# Substitutions in a minibinder against Hydrogenase-4 component A

The target was Hydrogenase-4 component A from Moorellales.

Target sequence: MGKIVVTPENCTGCKACMMVCSLVHEKAASYRRSRIRIKKNEEIEEATPVVCQQCDEAPCMDVCPVEAIRRNEKNEVLLFSDECTGCQLCIEACPYDAIFFDAEKGAAFKCDLCGGEPACVTMCKLPRAIRYES

Starting binder: SLQRLEDLAARVIDENAEVMANISDLDYEEVYDVAEEVRDDMLEHYSEDEIRAMYYEVAGDPEEPFDLELFILAILFYVYYMRRQQ

This is the structural model for those sequences.
């Protein structure tokens, strides 16, 4: 249904999206808890937002042995961290490297689109390096 | 604590409700002016070290540079966003 579209050319590498994401989801300003990451290529001095692409064929869902990753009624692929056993197969399976692991909780986590109004997109209005298309 | 920063940001948002009501169509200069007001109000109540401690109160990456203005802007947007979810 909806997904976050990335335009790397517009990204300044400021990481504001990471900070607002962790505040919304964790009440903490922590890059490690963000469900969107900024990947920097130092050779060409470019920054790329890395976030779940809501794949039509979701490899993360296919490999989860406990079905903690599944689609909701809006057809969004969600990861339920409270059901996750920590095997990390989904992290290895994601072609975009957009699934992360919280070692303190022993669980994987990923973008959930904030229920249809992504906070990171709201934050990135001027450069528009990330947009929400539904 | 983070809650105190949230309360202060919420007060500044209320004081600038006209600007914040149109944030999706805003000139970012106006939003940055509001964020600077939030920064100034926070520094009247907290030192930069106290605000930095609130930033790192959970295990953050100490190798990432701390940017006070960016942190304040993120708190402003977070509070604005959370209020829209009601």
């Amino acid at each position: 249904m909806g997904k976050i579209v990335v335009t790397p050319e517009n990204c300044t590498g400021c990481k504001a999206c990471m900070m607002v994401c962790s505040l919304v989801h964790e009440k903490a300003a922590s890059y490690r808890r963000s469900r969107i990451r900024i990947k920097k290529n130092e050779e060409i001095e470019e920054a790329t937002p890395v976030v779940c692409q809501q794949c039509d064929e979701a490899p993360c869902m296919d490999v989860c042995p406990v079905e903690a990753i599944r689609r909701n009624e809006k057809n969004e692929v969600l990861l339920f961290s409270d059901e996750c056993t920590g095997c990390q197969l989904c992290i290895e399976a994601c072609p975009y490297d957009a699934i992360f692991f919280d070692a303190e909780k022993g669980a994987a986590f990923k973008c959930d689109l904030c229920g249809g109004e992504p906070a990171c997109v709201t934050m990135c209005k001027l450069p528009r390096a990330i947009r929400y298309e539904s | 604590s983070l809650q105190r920063l949230e309360d202060l940001a919420a007060r500044v948002i209320d004081e600038n409700a006209e600007v914040m009501a149109n944030i999706s169509d805003l000139d970012y200069e106006e939003v940055y002016d509001v964020a600077e007001e939030v920064r100034d109000d926070m520094l009247e109540h907290y030192s930069e070290d106290e605000i930095r401690a609130m930033y790192y109160e959970v295990a953050g990456d100490p190798e990432e540079p701390f940017d006070l203005e960016l942190f304040i802007l993120a708190i402003l947007f977070y509070v604005y966003y959370m209020r829209r979810q009601q």

All structures and binding outcomes described here were computed, and none was measured in an assay.

## Helices 3 and 4

The first variant combined Y55V in helix 3 with Y78M in helix 4, and its predicted binding worsened greatly. Binder Tyr55 had rested against target Met19 and Ala29, while Tyr78 had covered target Leu23 and Val24 and hydrogen-bonded to Lys27. With both rings gone, the binder could not be placed reliably, and the starting design remained the current lead.

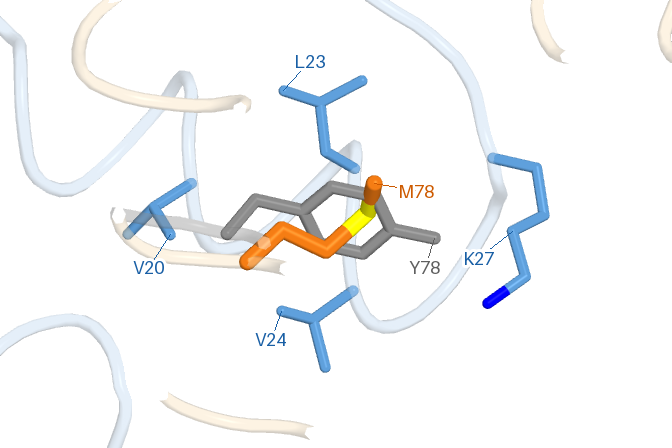
Y78M beside target Val20, Leu23, Val24 and Lys27, with the old side chain gray, the new one orange and target residues blue. The close-ups each come from a single predicted structure, whose polar contacts are dashed; the text counts only contacts that most of the models share.

The L70P substitution strongly enhanced predicted binding, and this variant became the current lead. Near the start of helix 4, leucine had touched target Ala16 and Met19, whereas proline touched only Ala16. Binder Ala74 gained contact with target Val20, although Tyr78 lost its hydrogen bond to target Lys27. Proline is often tolerated in a helix's first turn, and its compact ring may have let the helix sit better.

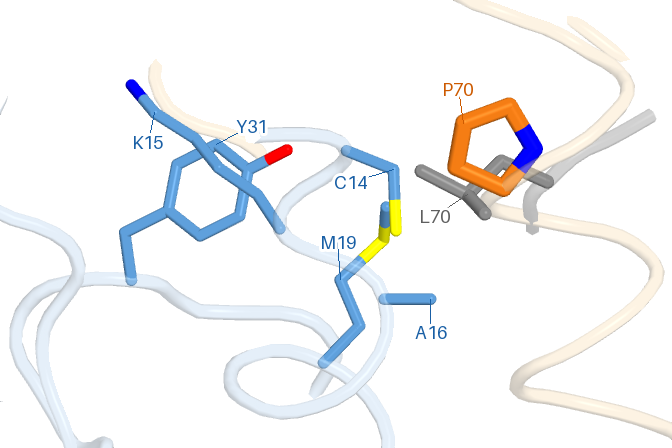
L70P with target Cys14, Lys15, Ala16, Met19 and Tyr31.

After P70V and Y78F, modelled binding moved downward relative to the current lead. Valine reached target Cys14 as well as Ala16, and phenylalanine still covered Leu23 and Val24. However, binder Tyr28, Tyr55 and Val58 lost contacts with target Lys125, Met19 and Ala28, respectively. Neither substitution could be blamed individually, and neither was retained.

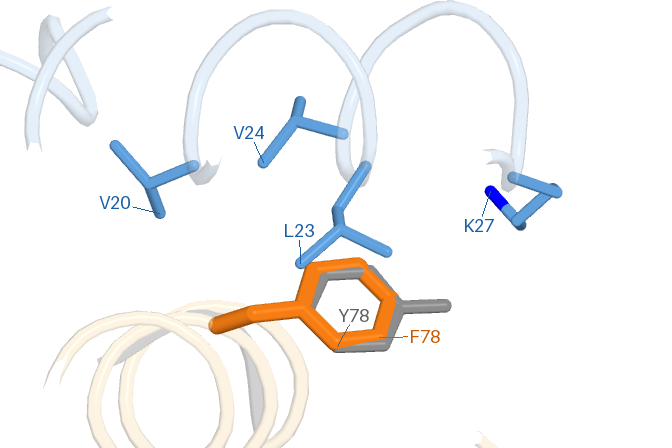
Y78F with target Val20, Leu23, Val24 and Lys27.

The variant carrying A59S and A74G was predicted to bind more strongly and became the current lead. In helix 3, Ala59 had only grazed target residues 28–30, whereas Ser59 formed a backbone hydrogen bond with target Arg33. Gly74 largely gave up alanine's packing on target Met19 and Val20. Elsewhere, binder Asp61 gained a salt bridge to target Arg32, Glu64 a hydrogen bond to Ser30, and Val31 a contact with Leu126. Pro70 now lay against target Lys15 instead of Ala16. These shifts suggested a reseated binder, though the two contributions were not separated.

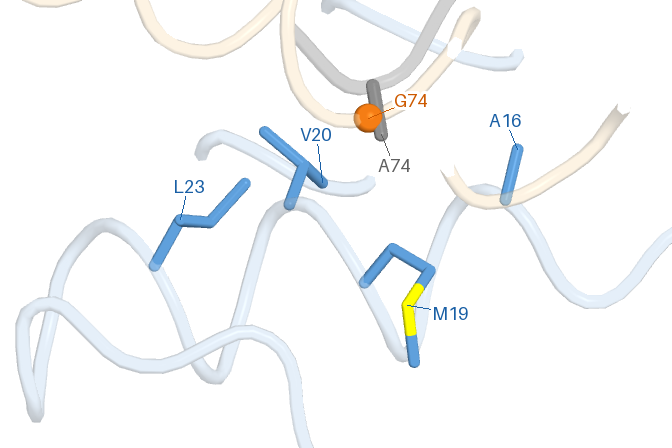
A74G with target Ala16, Met19, Val20 and Leu23.

## The target-facing side of helix 4

With P70K, computed binding deteriorated sharply. Lysine touched target Cys14 instead of Lys15, and the binder's Glu64–Pro65 loop lost a hydrogen bond to the backbone of target Arg32 and its packing on Tyr31. A long, positive side chain probably fitted poorly beside the target's own lysine, and Pro70 was kept.

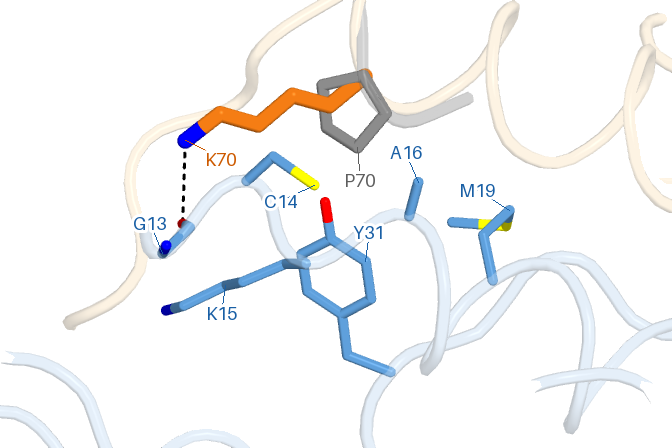
P70K with target Cys14, Lys15, Ala16, Met19 and Tyr31.

All told, the variant with Y78W and Y81V was expected to bind far more weakly. Tryptophan retained contact with target Leu23 and Val24 and added a hydrogen bond to the Leu23 backbone. Val81 touched target Ala119 and Thr122 but lacked tyrosine's contacts with Val24 and Glu117, including the backbone hydrogen bond. Binder Gln85 also lost its bond to target Glu117. Losing the ring at 81 was a plausible cause, although tryptophan's bulk could have contributed.

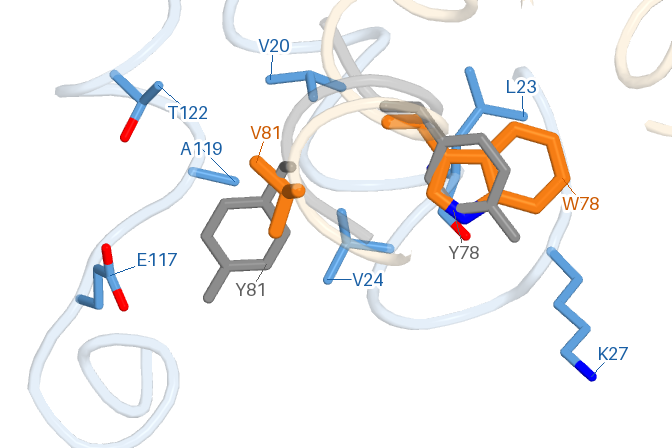
Y81V and Y78W with target Leu23, Val24, Glu117, Ala119 and Thr122.

For F71W, predicted binding worsened. Both rings packed against target Ala29, but with tryptophan present, binder Ser59 lost its backbone hydrogen bond to target Arg33. The larger ring gained no new partner and may have nudged helix 3 out of position.

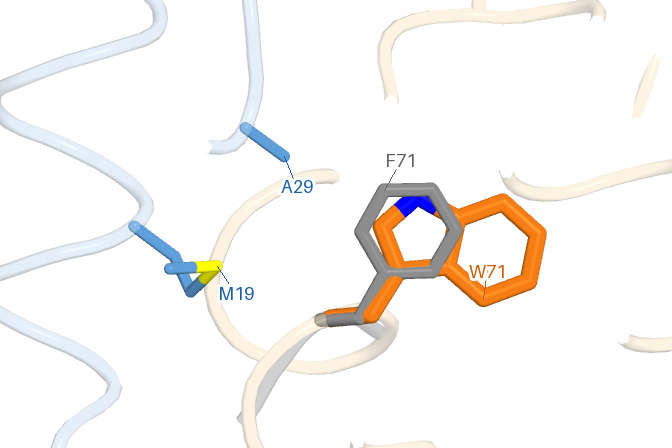
F71W with target Met19 and Ala29.

The G74S substitution diminished modelled binding. Serine packed on target Met19 and Val20, which glycine had hardly reached, and binder Pro70 and Phe71 gained contacts with target Ala16 and Met19. Yet binder Val31 left target Leu126, and the Ser59 bond to target Arg33 disappeared. Even a small side chain here seemed to alter the binder's seating, and its hydroxyl faced a nonpolar surface.

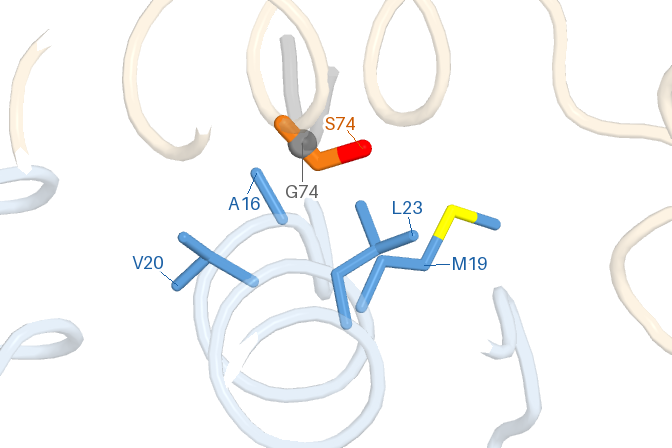
G74S with target Ala16, Met19, Val20 and Leu23.

After L26I and I75T, predicted binding moved steeply downward. Either residue at loop position 26 only brushed target Leu126. Ile75 had packed against target Leu23, which threonine scarcely reached, and binder Ser59 again lost its bond to target Arg33. Weaker hydrophobic cover of Leu23 was the likelier explanation, but I75T was not examined alone.

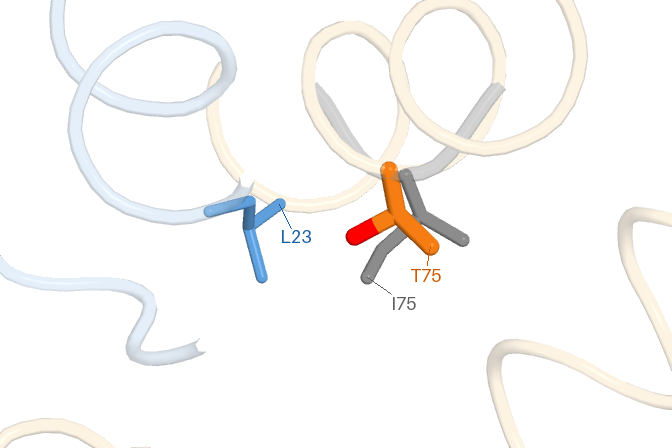
I75T with target Leu23.

## The binder's loops and the flanking helices

The variant combining D27L and S59D was predicted to bind much less strongly than the current lead. In the loop, Asp27 had been marginally in contact with target Leu126, and leucine found no consistent partner. Asp59 replaced serine's backbone hydrogen bond to target Arg33 with a salt bridge. Meanwhile, binder Glu64 lost target Ser30, and Pro65 lost target Tyr31. The new charge pair apparently did not compensate for the disturbed loop.

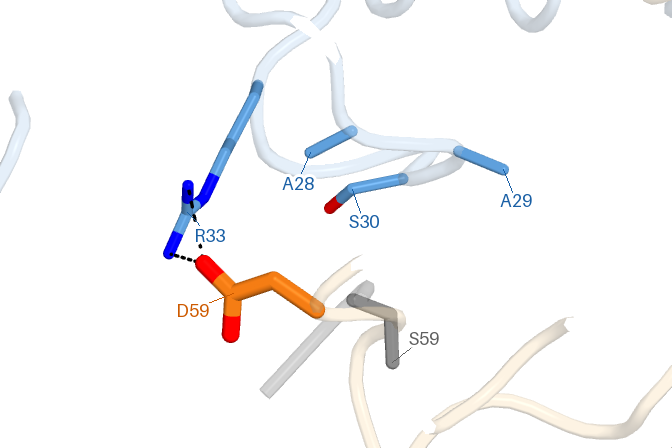
S59D with target Ala28, Ala29, Ser30 and Arg33.

With L26H and Y81F, computed binding remained comparable, and the current lead was unchanged. Histidine gave up leucine's faint contact with target Leu126. Phenylalanine preserved the packing on target Val24, Glu117 and Ala119 without the hydrogen bond to the Glu117 backbone. This suggested that the ring at 81 mattered more than its hydroxyl.

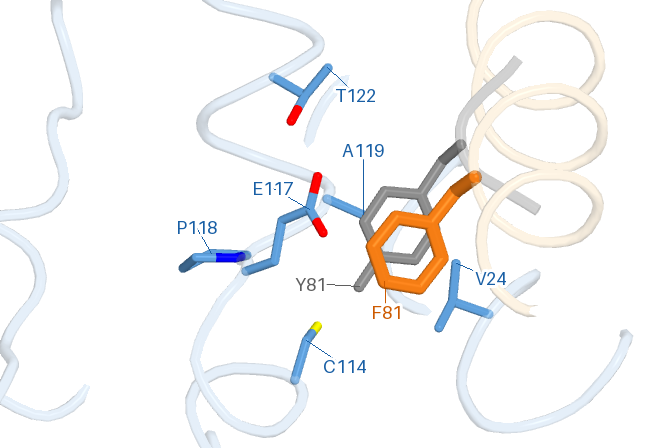
Y81F with target Val24, Glu117, Ala119 and Thr122.

Overall, the variant with L26A and E63H was predicted to bind more strongly, and it became the current lead. Alanine, like leucine, merely skimmed target Leu126. Glu63 had just reached target Arg32, whereas histidine made no lasting contact. Binder Val58 gained a backbone hydrogen bond with target Arg33, and Tyr81 gained packing on target Thr122. The two loop residues' own contacts did not explain the gain, which may have been indirect.

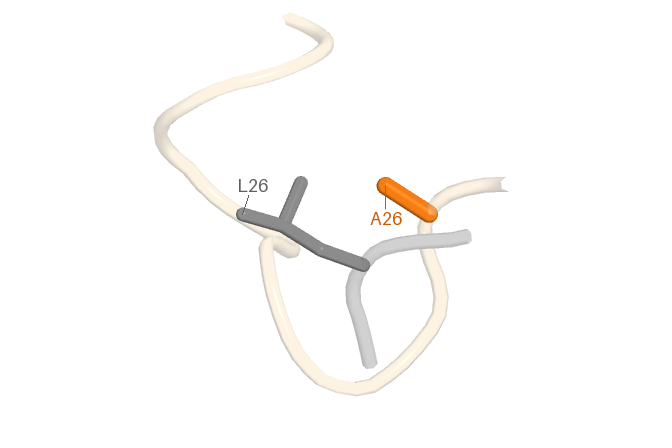
L26A, with no target residue near enough to be drawn.

For Y28W together with Y78F, predicted binding worsened markedly. In helix 2, Tyr28 had lain against target Leu126 and Pro127, whereas tryptophan lay against Lys125 and Leu126. Phe78 kept target Leu23 and Val24 and also touched Lys27. Despite some gains elsewhere, binder Val31 lost target Leu126, and Val58 lost both Ala28 and Arg33. Both variants containing Y78F had thus fared poorly, but each carried a second substitution.

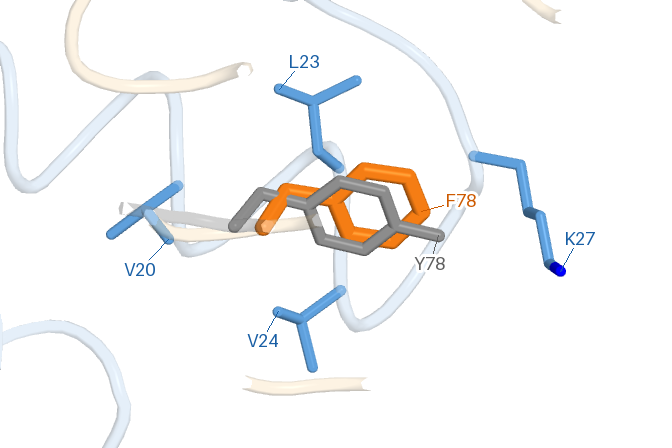
Y78F with target Val20, Leu23, Val24 and Lys27.

The P70R substitution greatly diminished modelled binding. Proline had packed only on target Lys15, while arginine also reached Ala16, Met19 and Tyr31 and hydrogen-bonded to Tyr31 and the Cys14 backbone. Binder Val31 and Val58, however, lost the same contacts as in the preceding variant. As with lysine, a long cationic side chain here appeared to disturb the wider interface, whatever it gained locally.

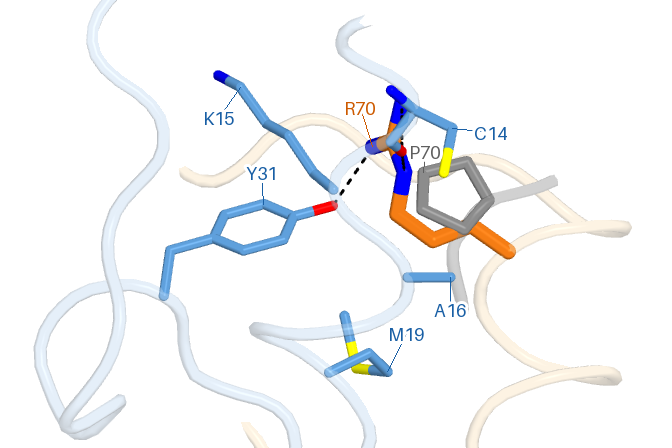
P70R with target Cys14, Lys15, Ala16, Met19 and Tyr31.

After E64D, predicted binding moved neither up nor down appreciably, and glutamate was retained. The shorter loop residue kept the hydrogen bonds to target Ser30 and the Tyr31 backbone. It lost the bond to the Arg32 backbone and the packing on Tyr31 and Arg32, and binder Pro70 left target Lys15. The two surviving hydrogen bonds may have been sufficient.

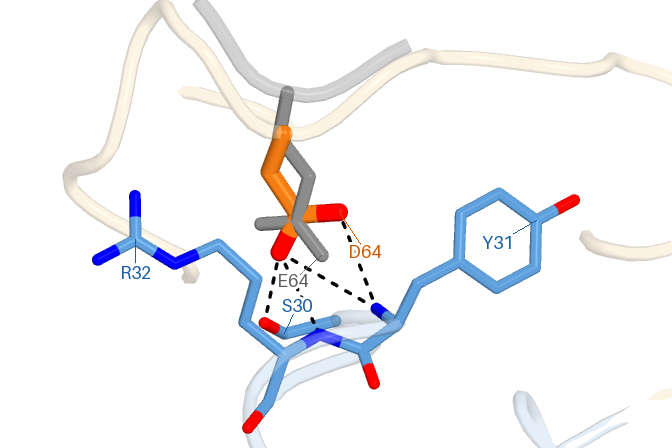
E64D with target Ser30, Tyr31 and Arg32.

The variant with Y28N and P70S was predicted to bind less strongly than the current lead. Asparagine kept target Leu126 but lost Pro127. Serine exchanged proline's contact with target Lys15 for Ala16 and hydrogen-bonded to target Tyr31, while binder Asp67 lost its own bond to that tyrosine. Binder Val58 also lost its bond to target Arg33. Either the missing aromatic surface or the loss of proline's rigidity could have been responsible.

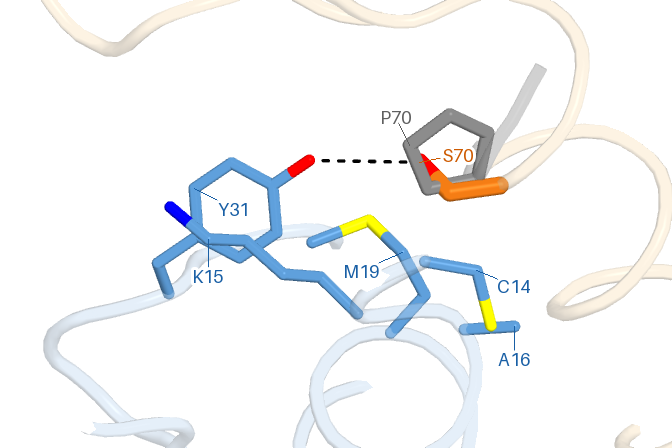
P70S with target Cys14, Lys15, Ala16, Met19 and Tyr31.

## The complete interface

The best design carried L26A, A59S, E63H, L70P and A74G. It was predicted to bind far better than the starting design, with a confidently modelled interface.

Final binder: SLQRLEDLAARVIDENAEVMANISDADYEEVYDVAEEVRDDMLEHYSEDEIRAMYYEVSGDPHEPFDLEPFILGILFYVYYMRRQQ

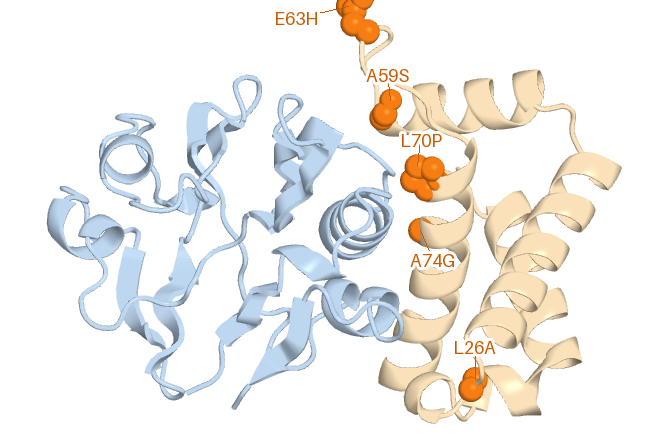
The whole final complex, with the target pale blue, the binder pale orange and side chains differing from the start as orange spheres.

The predictions favored an aromatic face on helix 4, with binder Phe71 on target Ala29, Phe77 on Met123, Tyr78 on Leu23 and Val24, and tyrosine or phenylalanine at 81 across Val24, Glu117 and Ala119. Beside target Lys15, Ala16 and Met19, they favored compact residues: proline at binder position 70 and glycine over serine at 74.

Polar contacts flanked this face. The best design had backbone hydrogen bonds from binder Val58 and Ser59 to target Arg33, Asp61 paired with target Arg32, and Glu64 bonded to target Ser30, a role aspartate also filled. Binder Arg84 and Gln85 engaged target Glu117, while binder Tyr28 and Val31 covered target Leu126.

The predictions argued against lysine or arginine at binder position 70 and tryptophan at 71. Less conclusively, because the substitutions came in pairs, they disfavored replacing Tyr28, Tyr55, Ile75 or Tyr78, or introducing aspartate at 59 or valine at 81. Extra local contacts tended not to help when contacts elsewhere on the interface were lost.